# Substitutions in a nanobody against a bacterial DUF167 domain-containing protein

The target is a DUF167 domain-containing protein from Bacteria, and the binder is a nanobody; each chain is numbered sequentially as shown.

Target sequence: MLTIKVKVLTNTKEESIEQLSSGEYKIKTRSKPISGDANCSVIRIISKHFKVKERDISIKIGQRSNSKIVQIEDGIEK

Starting binder sequence: DVQLQESGGGLVQAGGSLRLSCAASGSISSFFSVGWWRQAPGKEREFVARITRKGRIYLADSVKGRFTISIDSAENTLALQMNRLKPEDTAVYYCFALNTQEYWGQGTQVTVSS

The structures and effects described here are all computed, not measured: they are likely, but unverified, predictions from a structural model.

## Trial 1: R53K/T100L

R53K in CDR2 and T100L in CDR3 were introduced together into the starting design, and predicted affinity rose. In the model, the binder's T100 had hydrogen-bonded to the target's S22, while its backbone bonded to Q19 and to the backbone of G23. L100 kept both backbone bonds, gave up the one to S22, and lay against L2 and G23 instead. At position 53, arginine and lysine alike only grazed D74. The new nonpolar contact with L2 may have helped, but the two substitutions were not separated. Both were carried forward into the template.

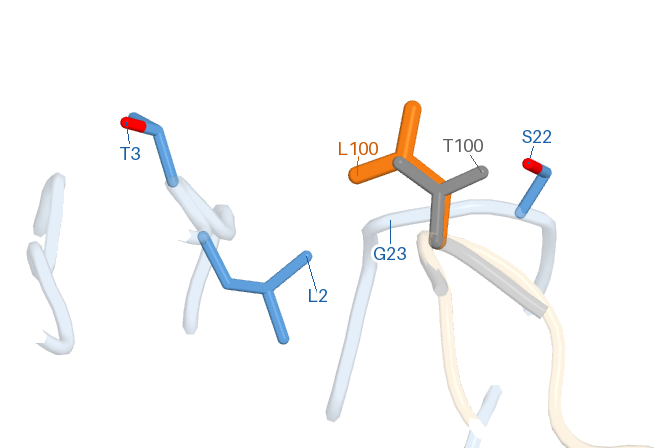
Close-up of T100L, with the old side chain in gray, the new one in orange and target residues L2, T3, S22 and G23 in blue. Here and below, any dashes link polar atoms that lie close in one sampled model; the text goes by what most predictions agree on, which may be fewer bonds.

## Trial 2: L100G

L100G took the side chain off the residue just introduced in CDR3, and predicted binding was weaker than the template's. G100 still made the backbone hydrogen bonds to the target's Q19 and G23. What disappeared was the leucine's contact with L2 and G23. Because this was a single substitution that left the backbone bonds in place, it suggests that the leucine side chain itself contributed to the prediction. L100 stayed in the template.

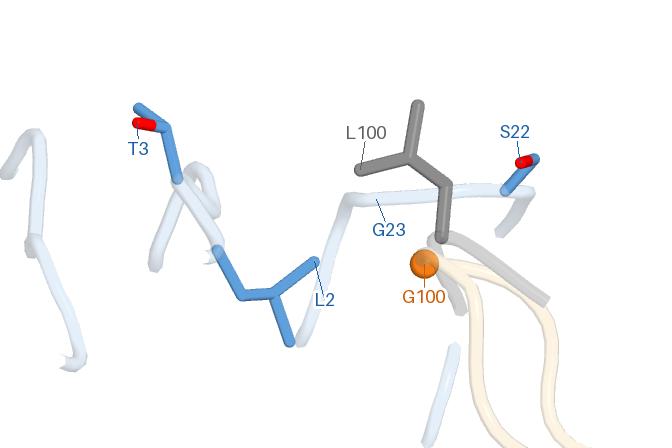
Close-up of L100G, with target residues L2, T3, S22 and G23 drawn.

## Trial 3: N99K/L100V

N99K and L100V altered two neighboring CDR3 residues at once, and the pair scored far below the template. N99 had only skimmed the target's L2, whereas L100 rested against L2 and G23 and held its two backbone hydrogen bonds. The model did not place the altered binder reliably, so there were no new contacts to interpret. A charged lysine beside nonpolar L2 is one plausible problem, but the trial cannot divide the loss between K99 and V100. Neither substitution was kept.

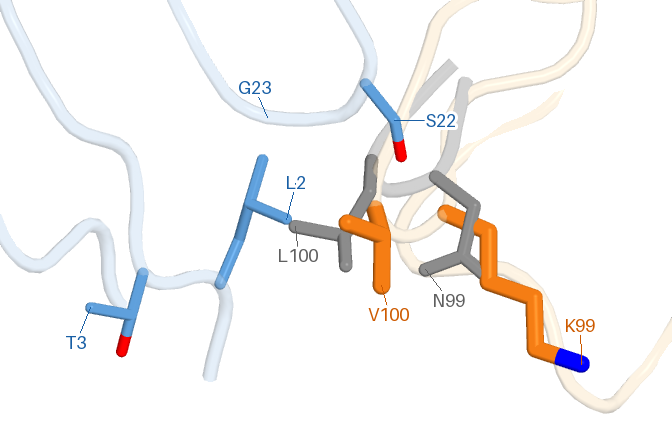
Close-up of N99K/L100V, with target residues L2, T3, S22 and G23 drawn.

## Trial 4: Y58I

Y58I replaced a CDR2 tyrosine with a smaller, wholly nonpolar residue, and the variant came out ahead of the template in the prediction. Y58 had made only slight contact with the target's K53 and D56. I58 made equally slight contact, now with the target's K51. So little changed at the interface that the contacts do not account for the gain. I58 joined K53 and L100 in the template.

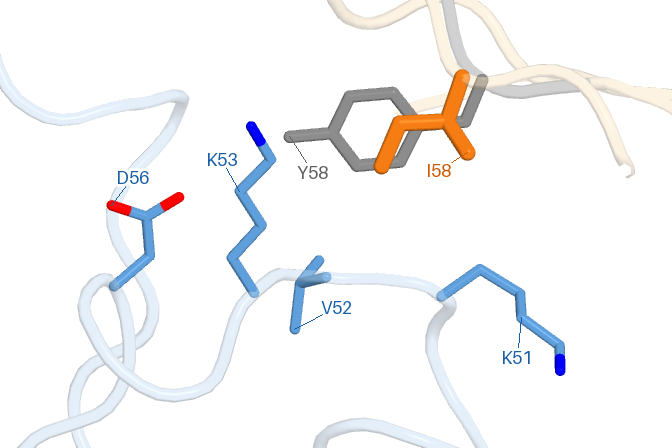
Close-up of Y58I, with target residues K51, V52, K53 and D56 drawn.

## Trial 5: T52E

T52E put a negatively charged side chain in CDR2, and predicted affinity fell sharply. T52 had hydrogen-bonded to the target's D74 and rested against it. With E52 the model gave no dependable placement, so its contacts cannot be described. The likely reason is charge: glutamate and D74 are both acidic and would be expected to repel each other. T52 was retained.

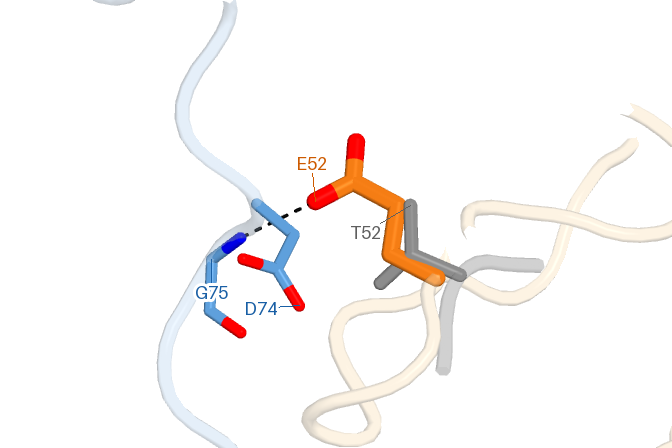
Close-up of T52E, with target residues D74 and G75 drawn.

## Trial 6: T52S

T52S tried a smaller hydroxyl-bearing residue at the same position, and predicted affinity was essentially unchanged. S52 preserved the hydrogen bond to the target's D74 but not threonine's additional contact with it. Nearby, the binder's R56 exchanged a hydrogen bond to the backbone of D74 for one to the backbone of G75, and gained contact and a salt bridge with E77. Keeping the hydroxyl may be what kept the prediction level. With no clear gain, S52 was not adopted.

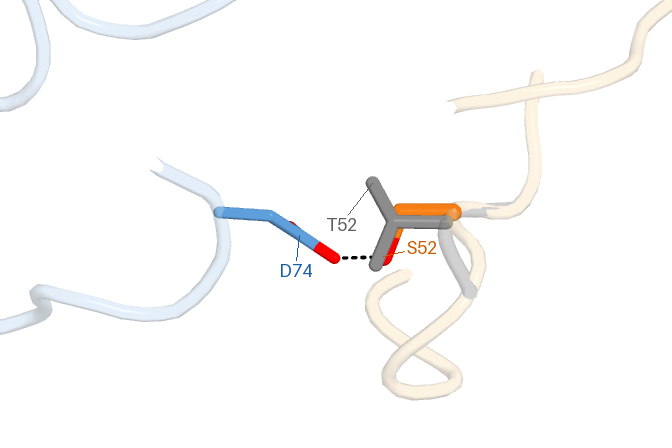
Close-up of T52S, with target residue D74 drawn.

## Trial 7: E102Y

E102Y exchanged an acidic CDR3 residue for an aromatic one, and predicted binding was stronger than the template's. E102 had hydrogen-bonded to the target's Y25 and H49 and lain against Y25. Y102 turned to different partners: it hydrogen-bonded to the backbone of H49 and rested against H49 and F50. Neighboring residues shifted too. L100 lost its contact with L2, and its backbone bond moved from Q19 to Y25, while Q101 gained contact with Q19 and a hydrogen bond to S22. A tyrosine ring suits the aromatic surface of H49 and F50, which may explain the gain. Y102 entered the template.

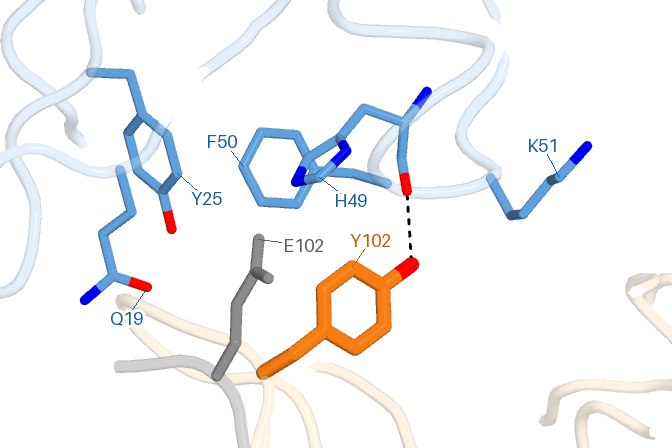
Close-up of E102Y, with target residues Q19, Y25, H49, F50 and K51 drawn.

## Trial 8: T52I/I58L

T52I and I58L changed two CDR2 positions together, and the variant fell behind the template in the prediction. I52 still lay against the target's D74 but lost the hydrogen bond that T52 had made. L58 grazed K51 just as I58 had. Elsewhere, the binder's K54 lost a backbone hydrogen bond to D74, R56 moved a salt bridge from D74 to D56, and Q101 lost its bond to S22, although L100 regained contact with L2. An isoleucine cannot hydrogen-bond to D74 through its side chain, a likely cost, but the pair alone could not show which substitution was responsible. Both were dropped.

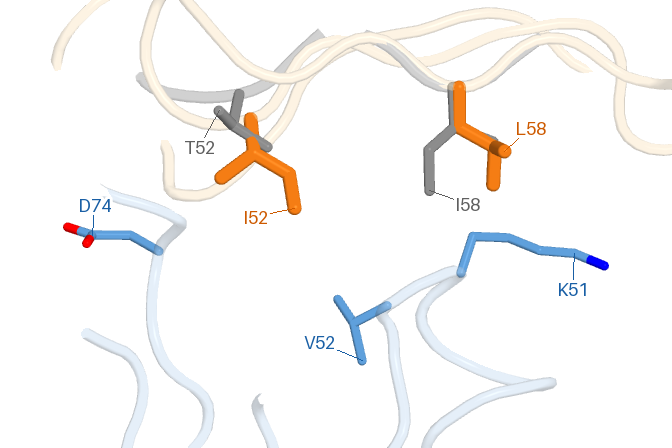
Close-up of T52I/I58L, with target residues K51, V52 and D74 drawn.

## Trial 9: Y102R

Y102R replaced the CDR3 tyrosine with a long, positively charged side chain, and predicted affinity dropped by a large margin. R102 kept the hydrogen bond to the backbone of the target's H49, added one to the H49 side chain, and still lay against that residue, but it lost F50. Farther away, F32 lost contact with V52, F47 lost contact with K51, and R56 lost its bond to the backbone of D74, while F96 gained contact with K51. Losing the aromatic ring beside F50 may have mattered more than the added hydrogen bond. Y102 remained.

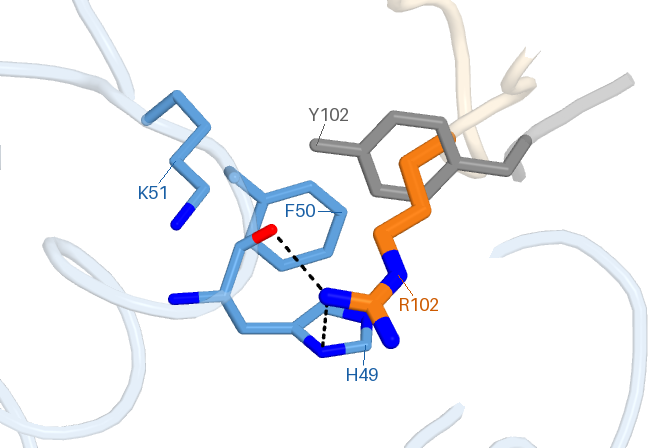
Close-up of Y102R, with target residues H49, F50 and K51 drawn.

## Trial 10: L98Y

L98Y placed a larger, partly polar residue in CDR3, and the variant scored far below the template. L98 had rested against the target's L2 and F50, an entirely nonpolar contact. The model could not settle Y98 at the interface with confidence, so its new surroundings are unknown. The added bulk or the hydroxyl may not have suited a site that had held leucine. L98 was kept.

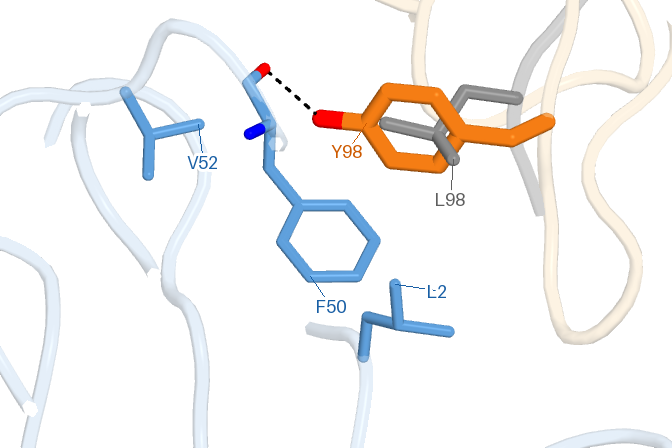
Close-up of L98Y, with target residues L2, F50 and V52 drawn.

## Trial 11: F32L

F32L exchanged an aromatic residue in CDR1 for a smaller nonpolar one, and predicted binding was much weaker. F32 had one of the broadest contacts in the interface, lying against the target's M1, L2, V52, I72, E73 and D74. No trustworthy arrangement was obtained for L32. Since leucine is also nonpolar, the loss suggests that the size or flatness of the phenylalanine ring was important here. F32 stayed.

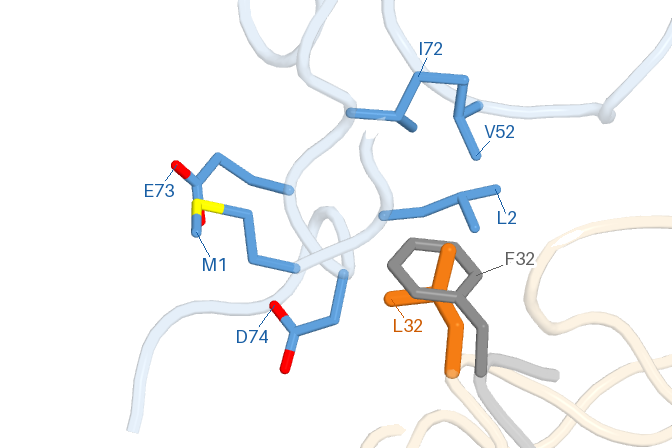
Close-up of F32L, with target residues M1, L2, V52, I72, E73 and D74 drawn.

## Trial 12: R56S

R56S removed a long, positively charged side chain from CDR2, yet predicted affinity hardly moved. R56 had formed salt bridges with the target's D74 and E77, hydrogen-bonded to the backbone of D74, and lain against D74 and G75. S56 only skimmed D74 and G75. The one gain was a backbone hydrogen bond from the binder's K53 to D74. The listed contacts would have suggested a loss, so they do not explain this result. R56 was left in the template.

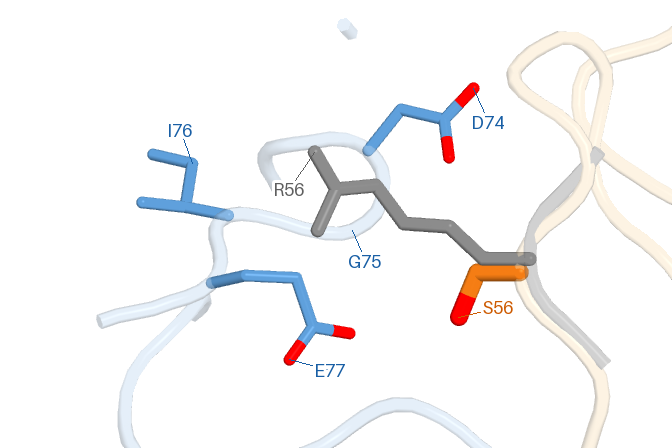
Close-up of R56S, with target residues D74, G75, I76 and E77 drawn.

## Trial 13: L100S

L100S returned a small polar residue to CDR3, and predicted affinity fell. In the template, L100 lay against the target's G23, shared a backbone-to-backbone hydrogen bond with it, and made another backbone bond to Y25. S100 kept the bond to Y25 and gained one to S22, but lost both interactions with G23. The new polar contact apparently did not make up for the leucine's lost contact and backbone bond. L100 was retained.

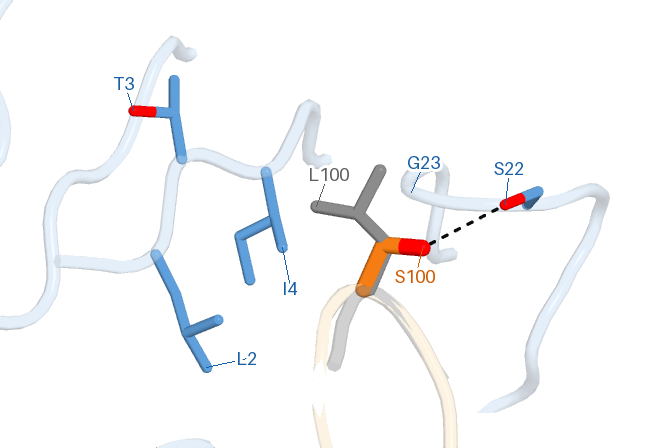
Close-up of L100S, with target residues L2, T3, I4, S22 and G23 drawn.

## Trial 14: Q101L

Q101L swapped a polar CDR3 side chain for a nonpolar one of similar size, and the variant came out far behind in the prediction. Q101 had hydrogen-bonded to the target's Q19 and S22 and rested against Q19. L101 had no reliable modelled position. A leucine side chain cannot form hydrogen bonds, which probably left these polar partners unsatisfied. Q101 was kept.

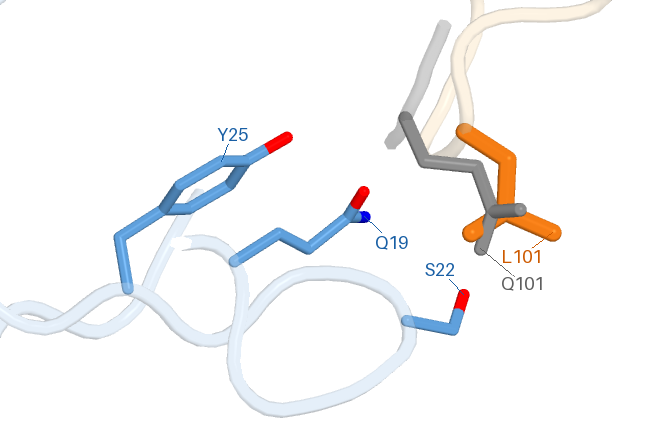
Close-up of Q101L, with target residues Q19, S22 and Y25 drawn.

## Trial 15: R56K

R56K preserved the positive charge at this CDR2 position, but predicted binding was weaker than the template's. K56 touched only the target's G75, losing the salt bridges with D74 and E77 and the hydrogen bond to the backbone of D74. The binder's K53 gained a backbone bond to D74, while Q101 lost its bond to S22. Serine had given up the same salt bridges without a clear penalty, so their loss alone does not explain the result. R56 stayed in place.

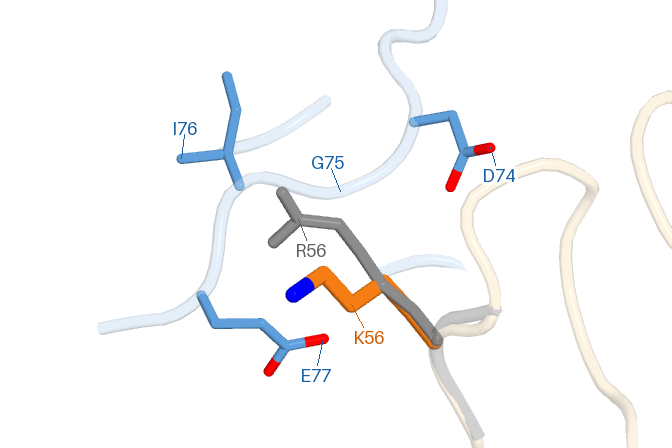
Close-up of R56K, with target residues D74, G75, I76 and E77 drawn.

## Trial 16: Q101Y

Q101Y introduced a bulky aromatic residue into CDR3, and predicted affinity fell steeply. The template's Q101 held the same hydrogen bonds to the target's Q19 and S22 and the same contact with Q19. The model again offered no secure placement for the replacement. Tyrosine can hydrogen-bond, so polarity alone was evidently not enough; its greater size may have been the difficulty. Q101 remained.

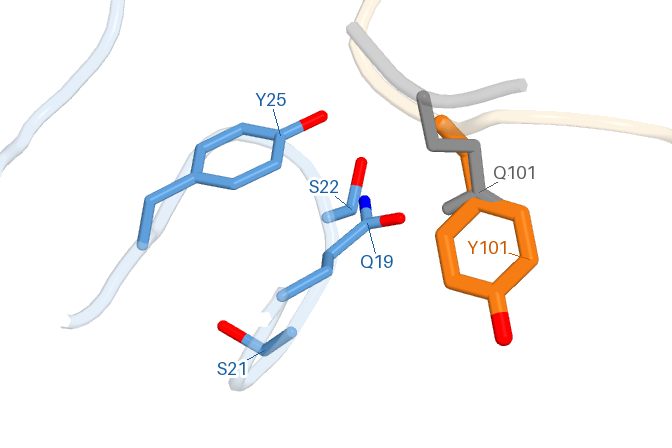
Close-up of Q101Y, with target residues Q19, S21, S22 and Y25 drawn.

## Trial 17: I58L

I58L, previously seen only alongside T52I, was now made alone in CDR2, and the variant scored above the template. L58 grazed the target's K51 much as I58 had. The binder's K53 gained a backbone hydrogen bond to D74, but that bond had also appeared with R56S and R56K, neither of which improved the prediction. The contacts therefore leave the gain largely unexplained. The result does suggest that the earlier loss came from T52I or from the combination, not from L58 by itself. L58 replaced I58 in the template.

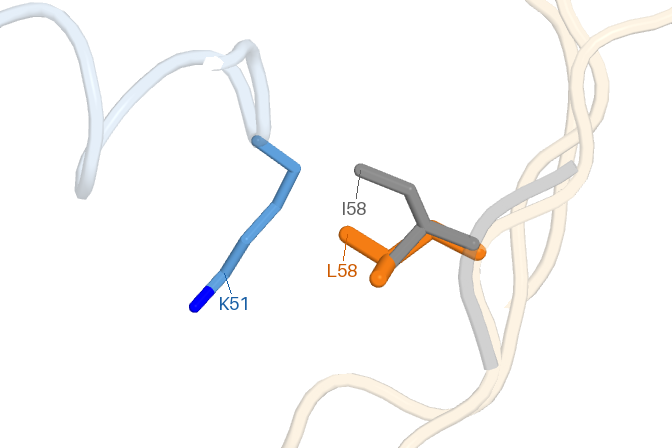
Close-up of I58L, with target residue K51 drawn.

## Trial 18: Q101S/Y102L

Q101S and Y102L altered adjacent CDR3 residues together, and predicted affinity was far lower. S101 kept a hydrogen bond to the target's Q19 but lost the one to S22 and the contact with both residues. L102 still lay against H49 but lost F50 and the hydrogen bond to the backbone of H49. L100 regained contact with L2. Two shorter side chains with less reach may explain the loss, though the share owed to each is unknown. Neither was adopted.

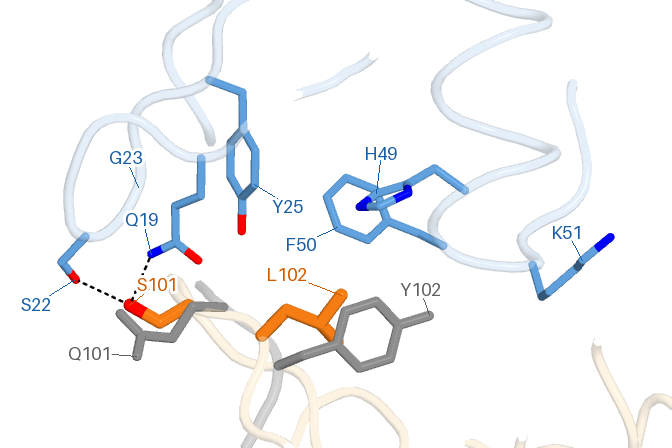
Close-up of Q101S/Y102L, with target residues Q19, S22, G23, Y25, H49, F50 and K51 drawn.

## The final design

The best design overall was the one reached with I58L. It carried R53K/Y58L/T100L/E102Y relative to the starting nanobody, and its predicted affinity was far higher.

Final binder sequence: DVQLQESGGGLVQAGGSLRLSCAASGSISSFFSVGWWRQAPGKEREFVARITKKGRILLADSVKGRFTISIDSAENTLALQMNRLKPEDTAVYYCFALNLQYYWGQGTQVTVSS

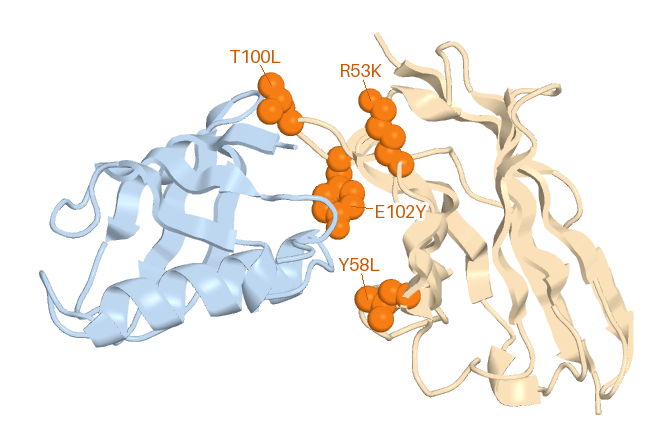
The whole final complex, with the target in pale blue, the binder in pale orange and the side chains that differ from the start shown as orange spheres.

## What this target wants from a binder

The predictions favored nonpolar and aromatic side chains against the target's L2, H49 and F50. Phenylalanine at binder position 32 and leucine at 98 were both sensitive: the single replacement tried at each was heavily penalized. At 102, tyrosine was preferred to glutamate and to arginine; leucine also failed there, but only together with Q101S.

At 100, leucine outscored glycine and serine in single substitutions. Its advantage over threonine was seen only alongside R53K, and valine's poor showing came with N99K, so those two comparisons are less certain.

Polar groups mattered where the target offered polar partners. Glutamine at 101 was predicted to serve Q19 and S22 best, with leucine and tyrosine both much worse. At 52, a small hydroxyl-bearing residue facing D74 was favored: threonine and serine were nearly equal, and glutamate, which shares D74's negative charge, is best avoided. Isoleucine is doubtful there, having been tested only with I58L.

Two positions call for caution. At 58, leucine was favored over isoleucine, and isoleucine over tyrosine, for reasons the contacts do not reveal. At 56, arginine and serine were about equal and lysine was worse, so visible salt bridges were a poor guide to the predicted outcome.